# Designing a minibinder for a sigma 54 modulation protein

The target is a sigma 54 modulation protein / S30EA ribosomal protein from Pirellulaceae, possibly a single domain of it: MMLSTHFGNLEASPSVRSDVEDLLLAAVDRFRSRVRTVKVSVRDVNGPRGGIDKKCRCVVHLKKMAPIVIEDADQNYRNLFNRVAERVSYTLSQKVDRVQKKSRSKKSKGKSSELANRSPA

The starting design is an 83-residue minibinder: SYRERLIREFYRRADRFSSYFKDPRARRLYTYVTYYIYKYRRAEAAAGEEEGAEERARRAFRNAEALFRELLEVYYRLERRRQ

The site spans two target helices, one carrying D19, D22, L23 and A26 and the other N82, E86, Y90 and S93, plus the loop residue R30. The binder meets it mainly with its second helix.

All structures and binding effects here are computed, and however plausible, none has been measured. Each variant is made from, and compared with, the best design so far, called the baseline.

## 1. What does R42Q do?

The binder's R42, in its second helix, forms a salt bridge with target D22 and a hydrogen bond to target S18. With glutamine there, computed binding goes down sharply, and no reliable complex emerges. The acidic patch probably needs the positive charge that glutamine lacks.

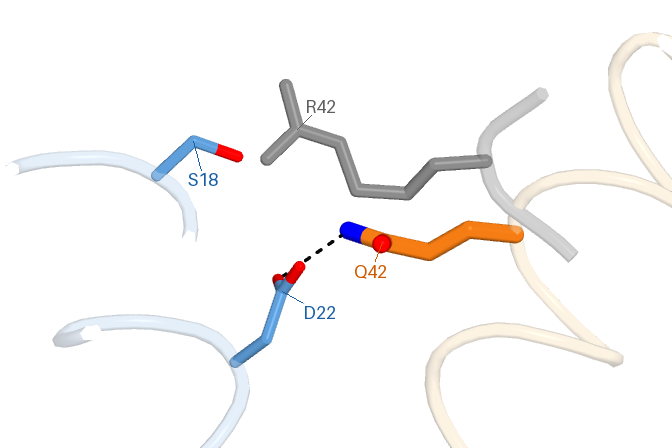
R42Q beside target S18 and D22, with the old side chain in gray, the new one in orange and target residues in blue. In every panel, a dashed line is a polar contact in that particular model; the description keeps to bonds found in a majority of the models.

## 2. How does D15P fare?

D15, in the binder's first helix, makes a salt bridge with target R30. The variant comes out ahead in the prediction and becomes the baseline. Proline only grazes R30, but binder S18 gains a hydrogen bond to target D97. Proline may adjust the local backbone enough to outweigh the lost charge pair.

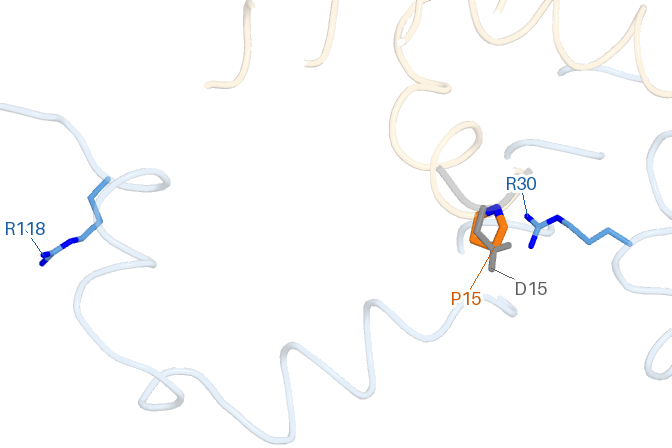
D15P with target R30 and R118.

## 3. What happens with Y38V?

Y38, in the binder's second helix, lies against target D22, L25 and A26. Computed binding falls steeply. Valine keeps D22 and A26 but loses L25, and the binder shifts, its Y11 now hydrogen-bonding to target D29. Valine seems too short to cover this surface.

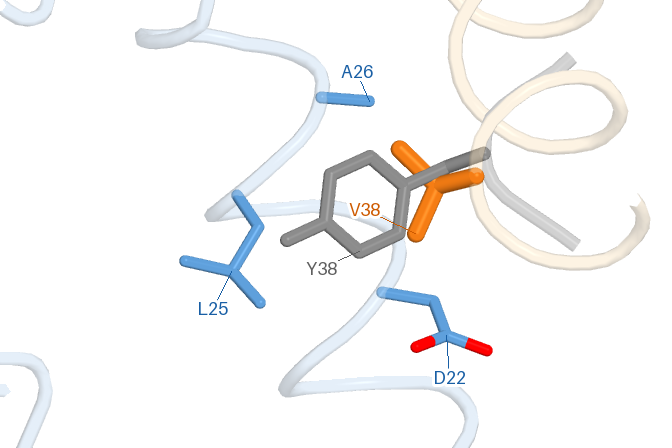
Y38V with target D22, L25 and A26.

## 4. What is the effect of F21S?

The binder's loop residue F21 rests on target S89, Y90 and S93. With serine, computed binding goes up, and the mutation is kept.

Serine merely brushes target R30 and S93, and the binder repositions. Its R27 now packs on target S89 instead of E86, its Y30 packs on target R30, and its K22 nears target K101. Binder A14 leaves target R30, and binder S18 loses target D97. Removing the bulky ring may let the second helix settle better.

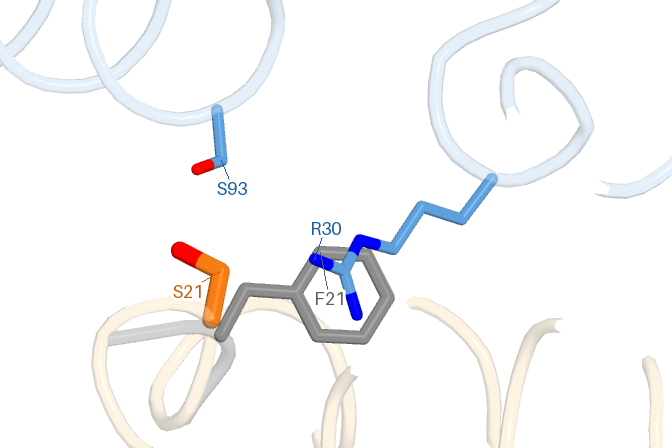
F21S with target R30 and S93, the old binder laid onto the new pose.

## 5. How does Y32W compare?

Y32, in the binder's second helix, touches target L23 and hydrogen-bonds to target N82. This variant lands far behind in the prediction, without a dependable pose. Tryptophan is larger and has no hydroxyl, so it probably fits poorly where tyrosine serves both neighbors.

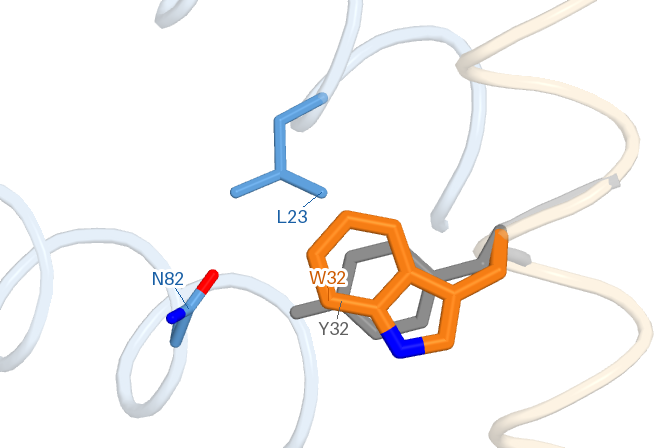
Y32W laid onto the baseline pose, with target L23 and N82.

## 6. What follows from R28F?

R28, in the same helix, makes only slight contact with target E86. Computed binding drops heavily, and the binder's placement becomes uncertain. So light a contact hardly explains this, though positive charge near E86 may help even at a distance.

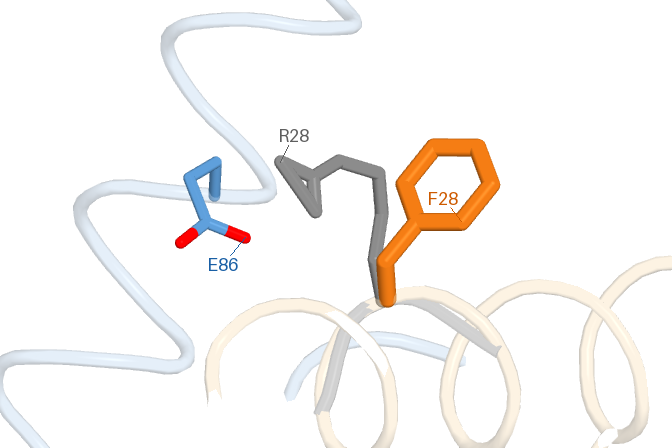
R28F laid onto the baseline pose, with target E86.

## 7. What about R27Y?

The binder's R27, early in the second helix, forms a salt bridge with target E86 and lies along S89 and Y90. Tyrosine comes out far behind in the prediction, with no trustworthy pose. A ring could pack here, but it presumably cannot replace the charge pairing.

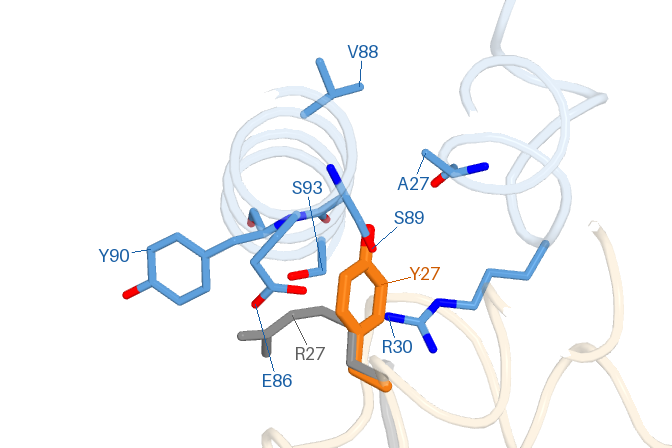
R27Y laid onto the baseline pose, with target A27, R30, E86, V88, S89, Y90 and S93.

## 8. What does K22L change?

K22, in the binder's loop, pairs with target D97 but also sits near the positively charged target K101. Computed binding rises, making this the new baseline. Leucine packs against target S93, Q94 and D97, while binder S21 settles on target R30 and binder R28 gains a salt bridge with target E86. Added packing and relief of repulsion likely outweigh the lost pair.

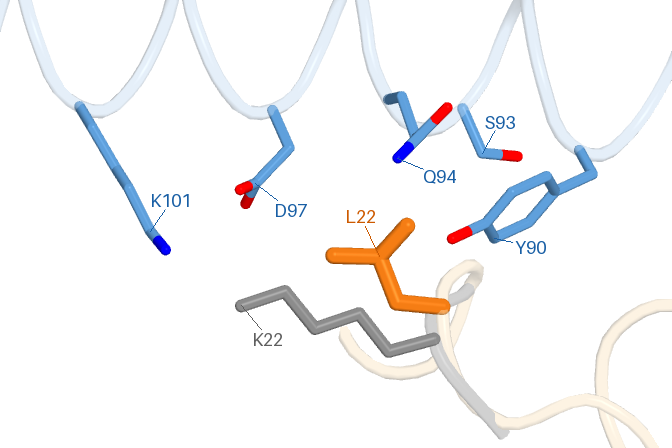
K22L with target Y90, S93, Q94, D97 and K101.

## 9. Where does Y35F lead?

Y35, in the binder's second helix, packs against target D19, D22 and L23. Computed binding goes down by a wide margin, and no convincing complex forms. Only the hydroxyl is removed. It hydrogen-bonds to D19 in the starting design and may still suit these acidic surroundings, although the baseline shows no such bond.

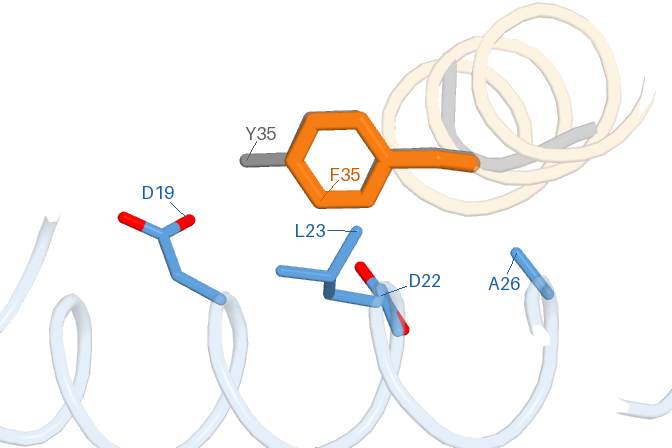
Y35F laid onto the baseline pose, with target D19, D22, L23 and A26.

## 10. How does R27F turn out?

Binder R27 still bridges to target E86 and touches S89 and Y90. The variant finishes far behind in the prediction. Phenylalanine packs on target R30, Y90 and S93, but the pose moves: binder S21 loses target R30, and binder L22 loses target S93 and Q94. The ring apparently costs both the salt bridge and the loop's fit.

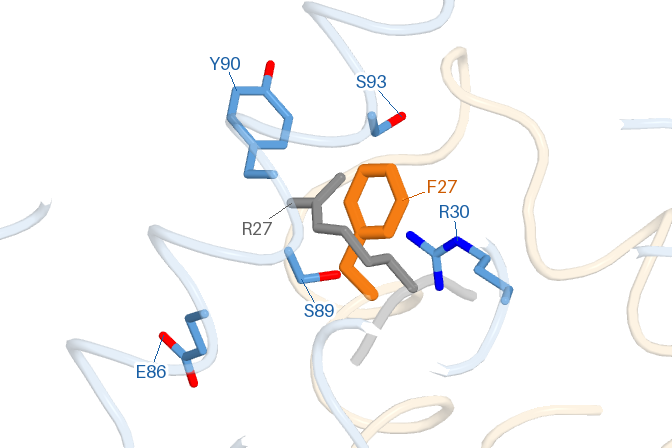
R27F with target R30, E86, S89, Y90 and S93.

## 11. And R27E?

This mutation reverses the charge of binder R27, the partner of target E86. Computed binding falls sharply, leaving no reliable pose. Two acids now face each other and probably repel.

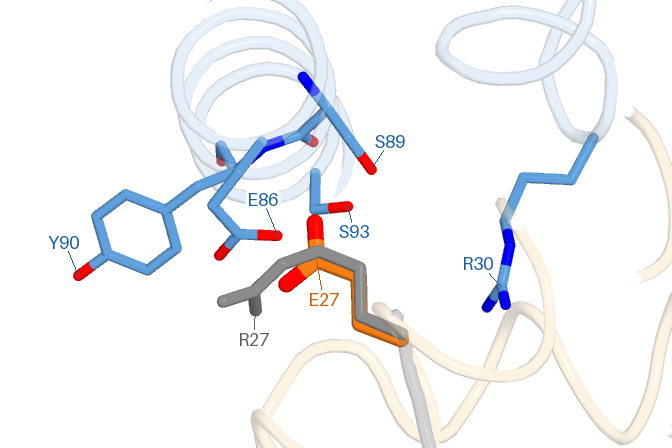
R27E laid onto the baseline pose, with target R30, E86, S89, Y90 and S93.

## 12. What comes of K39N?

K39, in the binder's second helix, makes a salt bridge with target D19. The prediction puts asparagine far behind and finds no settled pose. Shorter and neutral, it likely cannot stand in for lysine's long, charged side chain.

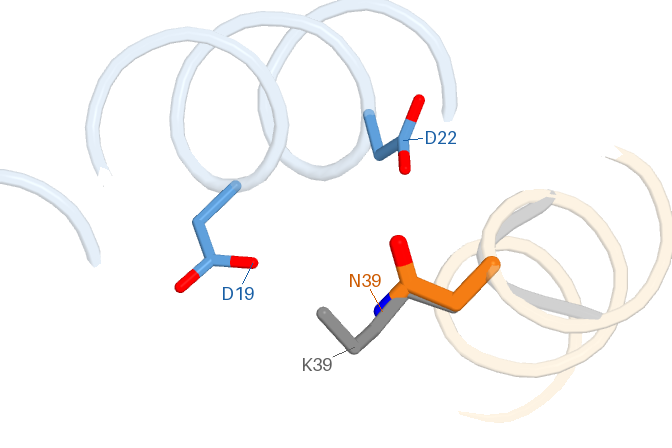
K39N laid onto the baseline pose, with target D19 and D22.

## 13. What does R27Q do?

Glutamine replaces the binder arginine that contacts target E86, S89 and Y90. Computed binding goes down. Q27 packs on target R30 and Y90 and hydrogen-bonds to S89, S93 and the Y90 backbone. Binder R42 gains a hydrogen bond to target S18 but loses its salt bridge with target E21, while binder S21 and R28 lose packing on target R30 and E86, respectively. The new hydrogen bonds seem not to repay these losses and the missing charge.

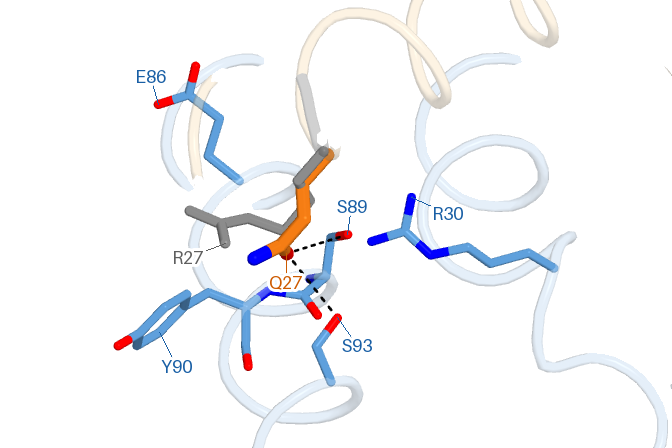
R27Q with target R30, E86, S89, Y90 and S93.

## 14. How does Y35D fare?

Binder Y35 covers target D19, D22 and L23. With aspartate, computed binding drops steeply and the pose is unresolved. The mutation removes the ring and puts an acid beside two others, both plausible penalties.

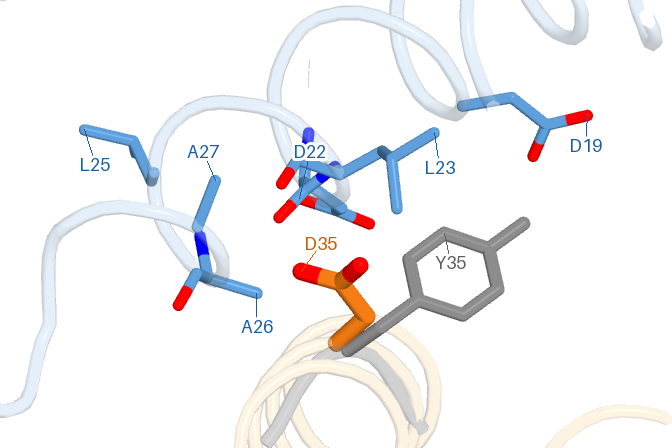
Y35D laid onto the baseline pose, with target D19, D22, L23, L25, A26 and A27.

## 15. What happens with A26K?

The binder's own A26, in its second helix, only skims target R30. Lysine comes out far behind in the prediction, with no credible complex. The contacts offer little explanation, but repulsion from R30 or disturbance of the binder's fold is possible.

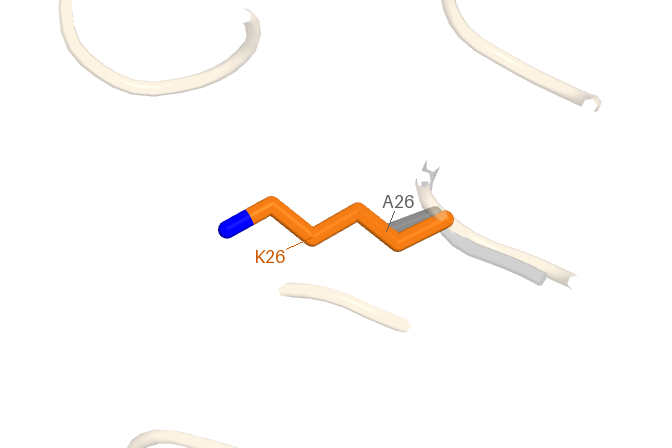
A26K laid onto the baseline pose, with no target residue close enough to be drawn.

## 16. What is the effect of Y35L?

Leucine takes the place of binder Y35 against target D19, D22 and L23. Computed binding goes down greatly, with no dependable pose. Taken with phenylalanine and aspartate, this suggests that neither hydrophobicity nor polarity alone is enough, and that tyrosine's combination matters.

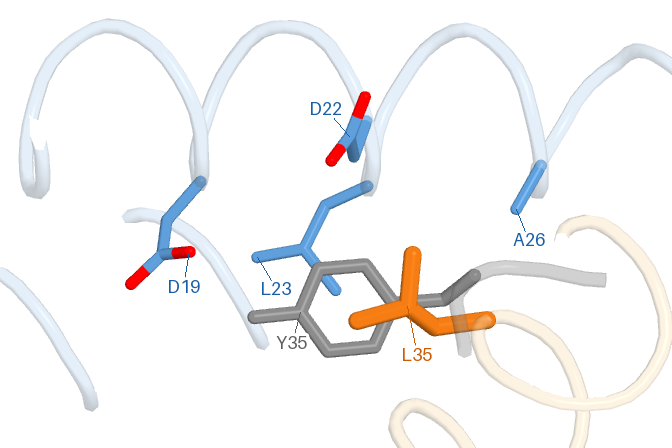
Y35L with target D19, D22, L23 and A26.

## 17. How does K39E compare?

This mutation swaps binder K39, paired with target D19, for an acid. The variant trails far behind in the prediction and has no well-defined pose. As with asparagine, the positive charge is gone, and glutamate probably adds repulsion.

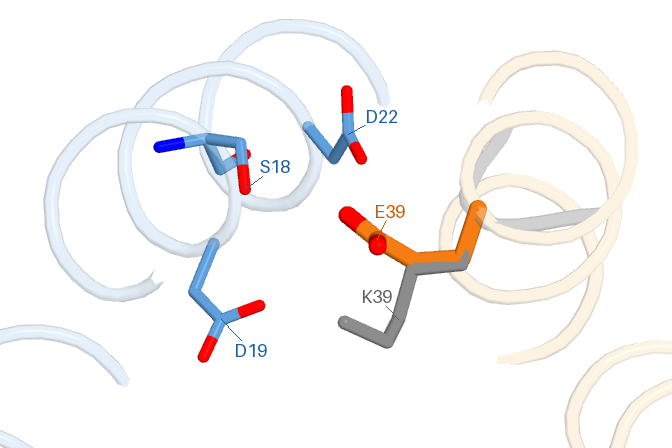
K39E laid onto the baseline pose, with target S18, D19 and D22.

## 18. What about R27L?

Leucine replaces binder R27 beside target E86, S89 and Y90. It comes out behind in the prediction. L27 packs on target Y90 and S93, the pose shifts, and binder S21 loses target R30. Every replacement tried here gives up the salt bridge with E86, the likeliest shared cause.

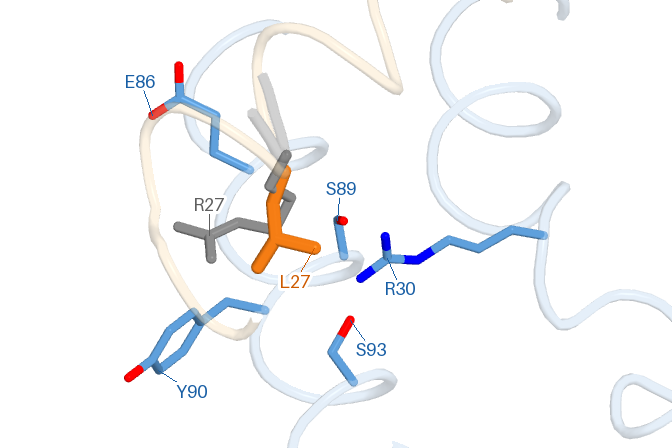
R27L with target R30, E86, S89, Y90 and S93.

## What does this target want from a binder?

The best design carries D15P+F21S+K22L and comes out far ahead of the start in the prediction, with a confidently modelled interface: SYRERLIREFYRRAPRFSSYSLDPRARRLYTYVTYYIYKYRRAEAAAGEEEGAEERARRAFRNAEALFRELLEVYYRLERRRQ

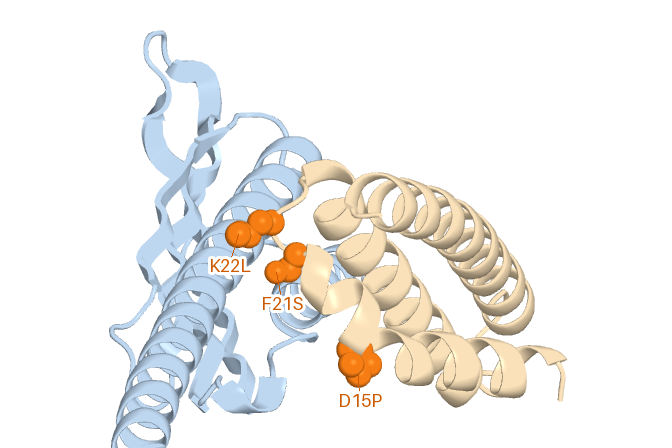
The final complex, with the target in pale blue, the binder in pale orange and side chains that differ from the start as orange spheres.

The predictions favor long, positive side chains on the binder's second helix, facing the target's acids: K39 at D19, R42 at E21 and D22, and R27 and R28 at E86. Between them, they favor the binder's tyrosines: Y32 at target L23 and N82, Y35 over target D19, D22 and L23, and Y38 across target D22, L25 and A26, with a hydrogen bond to D29. Binder Y30, T31 and T34 add packing but remain untested.

The computed gains come from outside that helix: proline at binder position 15, a small serine at 21 that fits by target R30, F31 and S93, and a hydrophobic leucine at 22 against target S93, Q94 and D97.

The predictions argue against neutralizing or reversing the helix's positive contacts, replacing those three tyrosines even with similar residues, and putting lysine at binder position 26. Salt bridges need judging individually, since those of binder D15 and K22 can be given up with a predicted gain.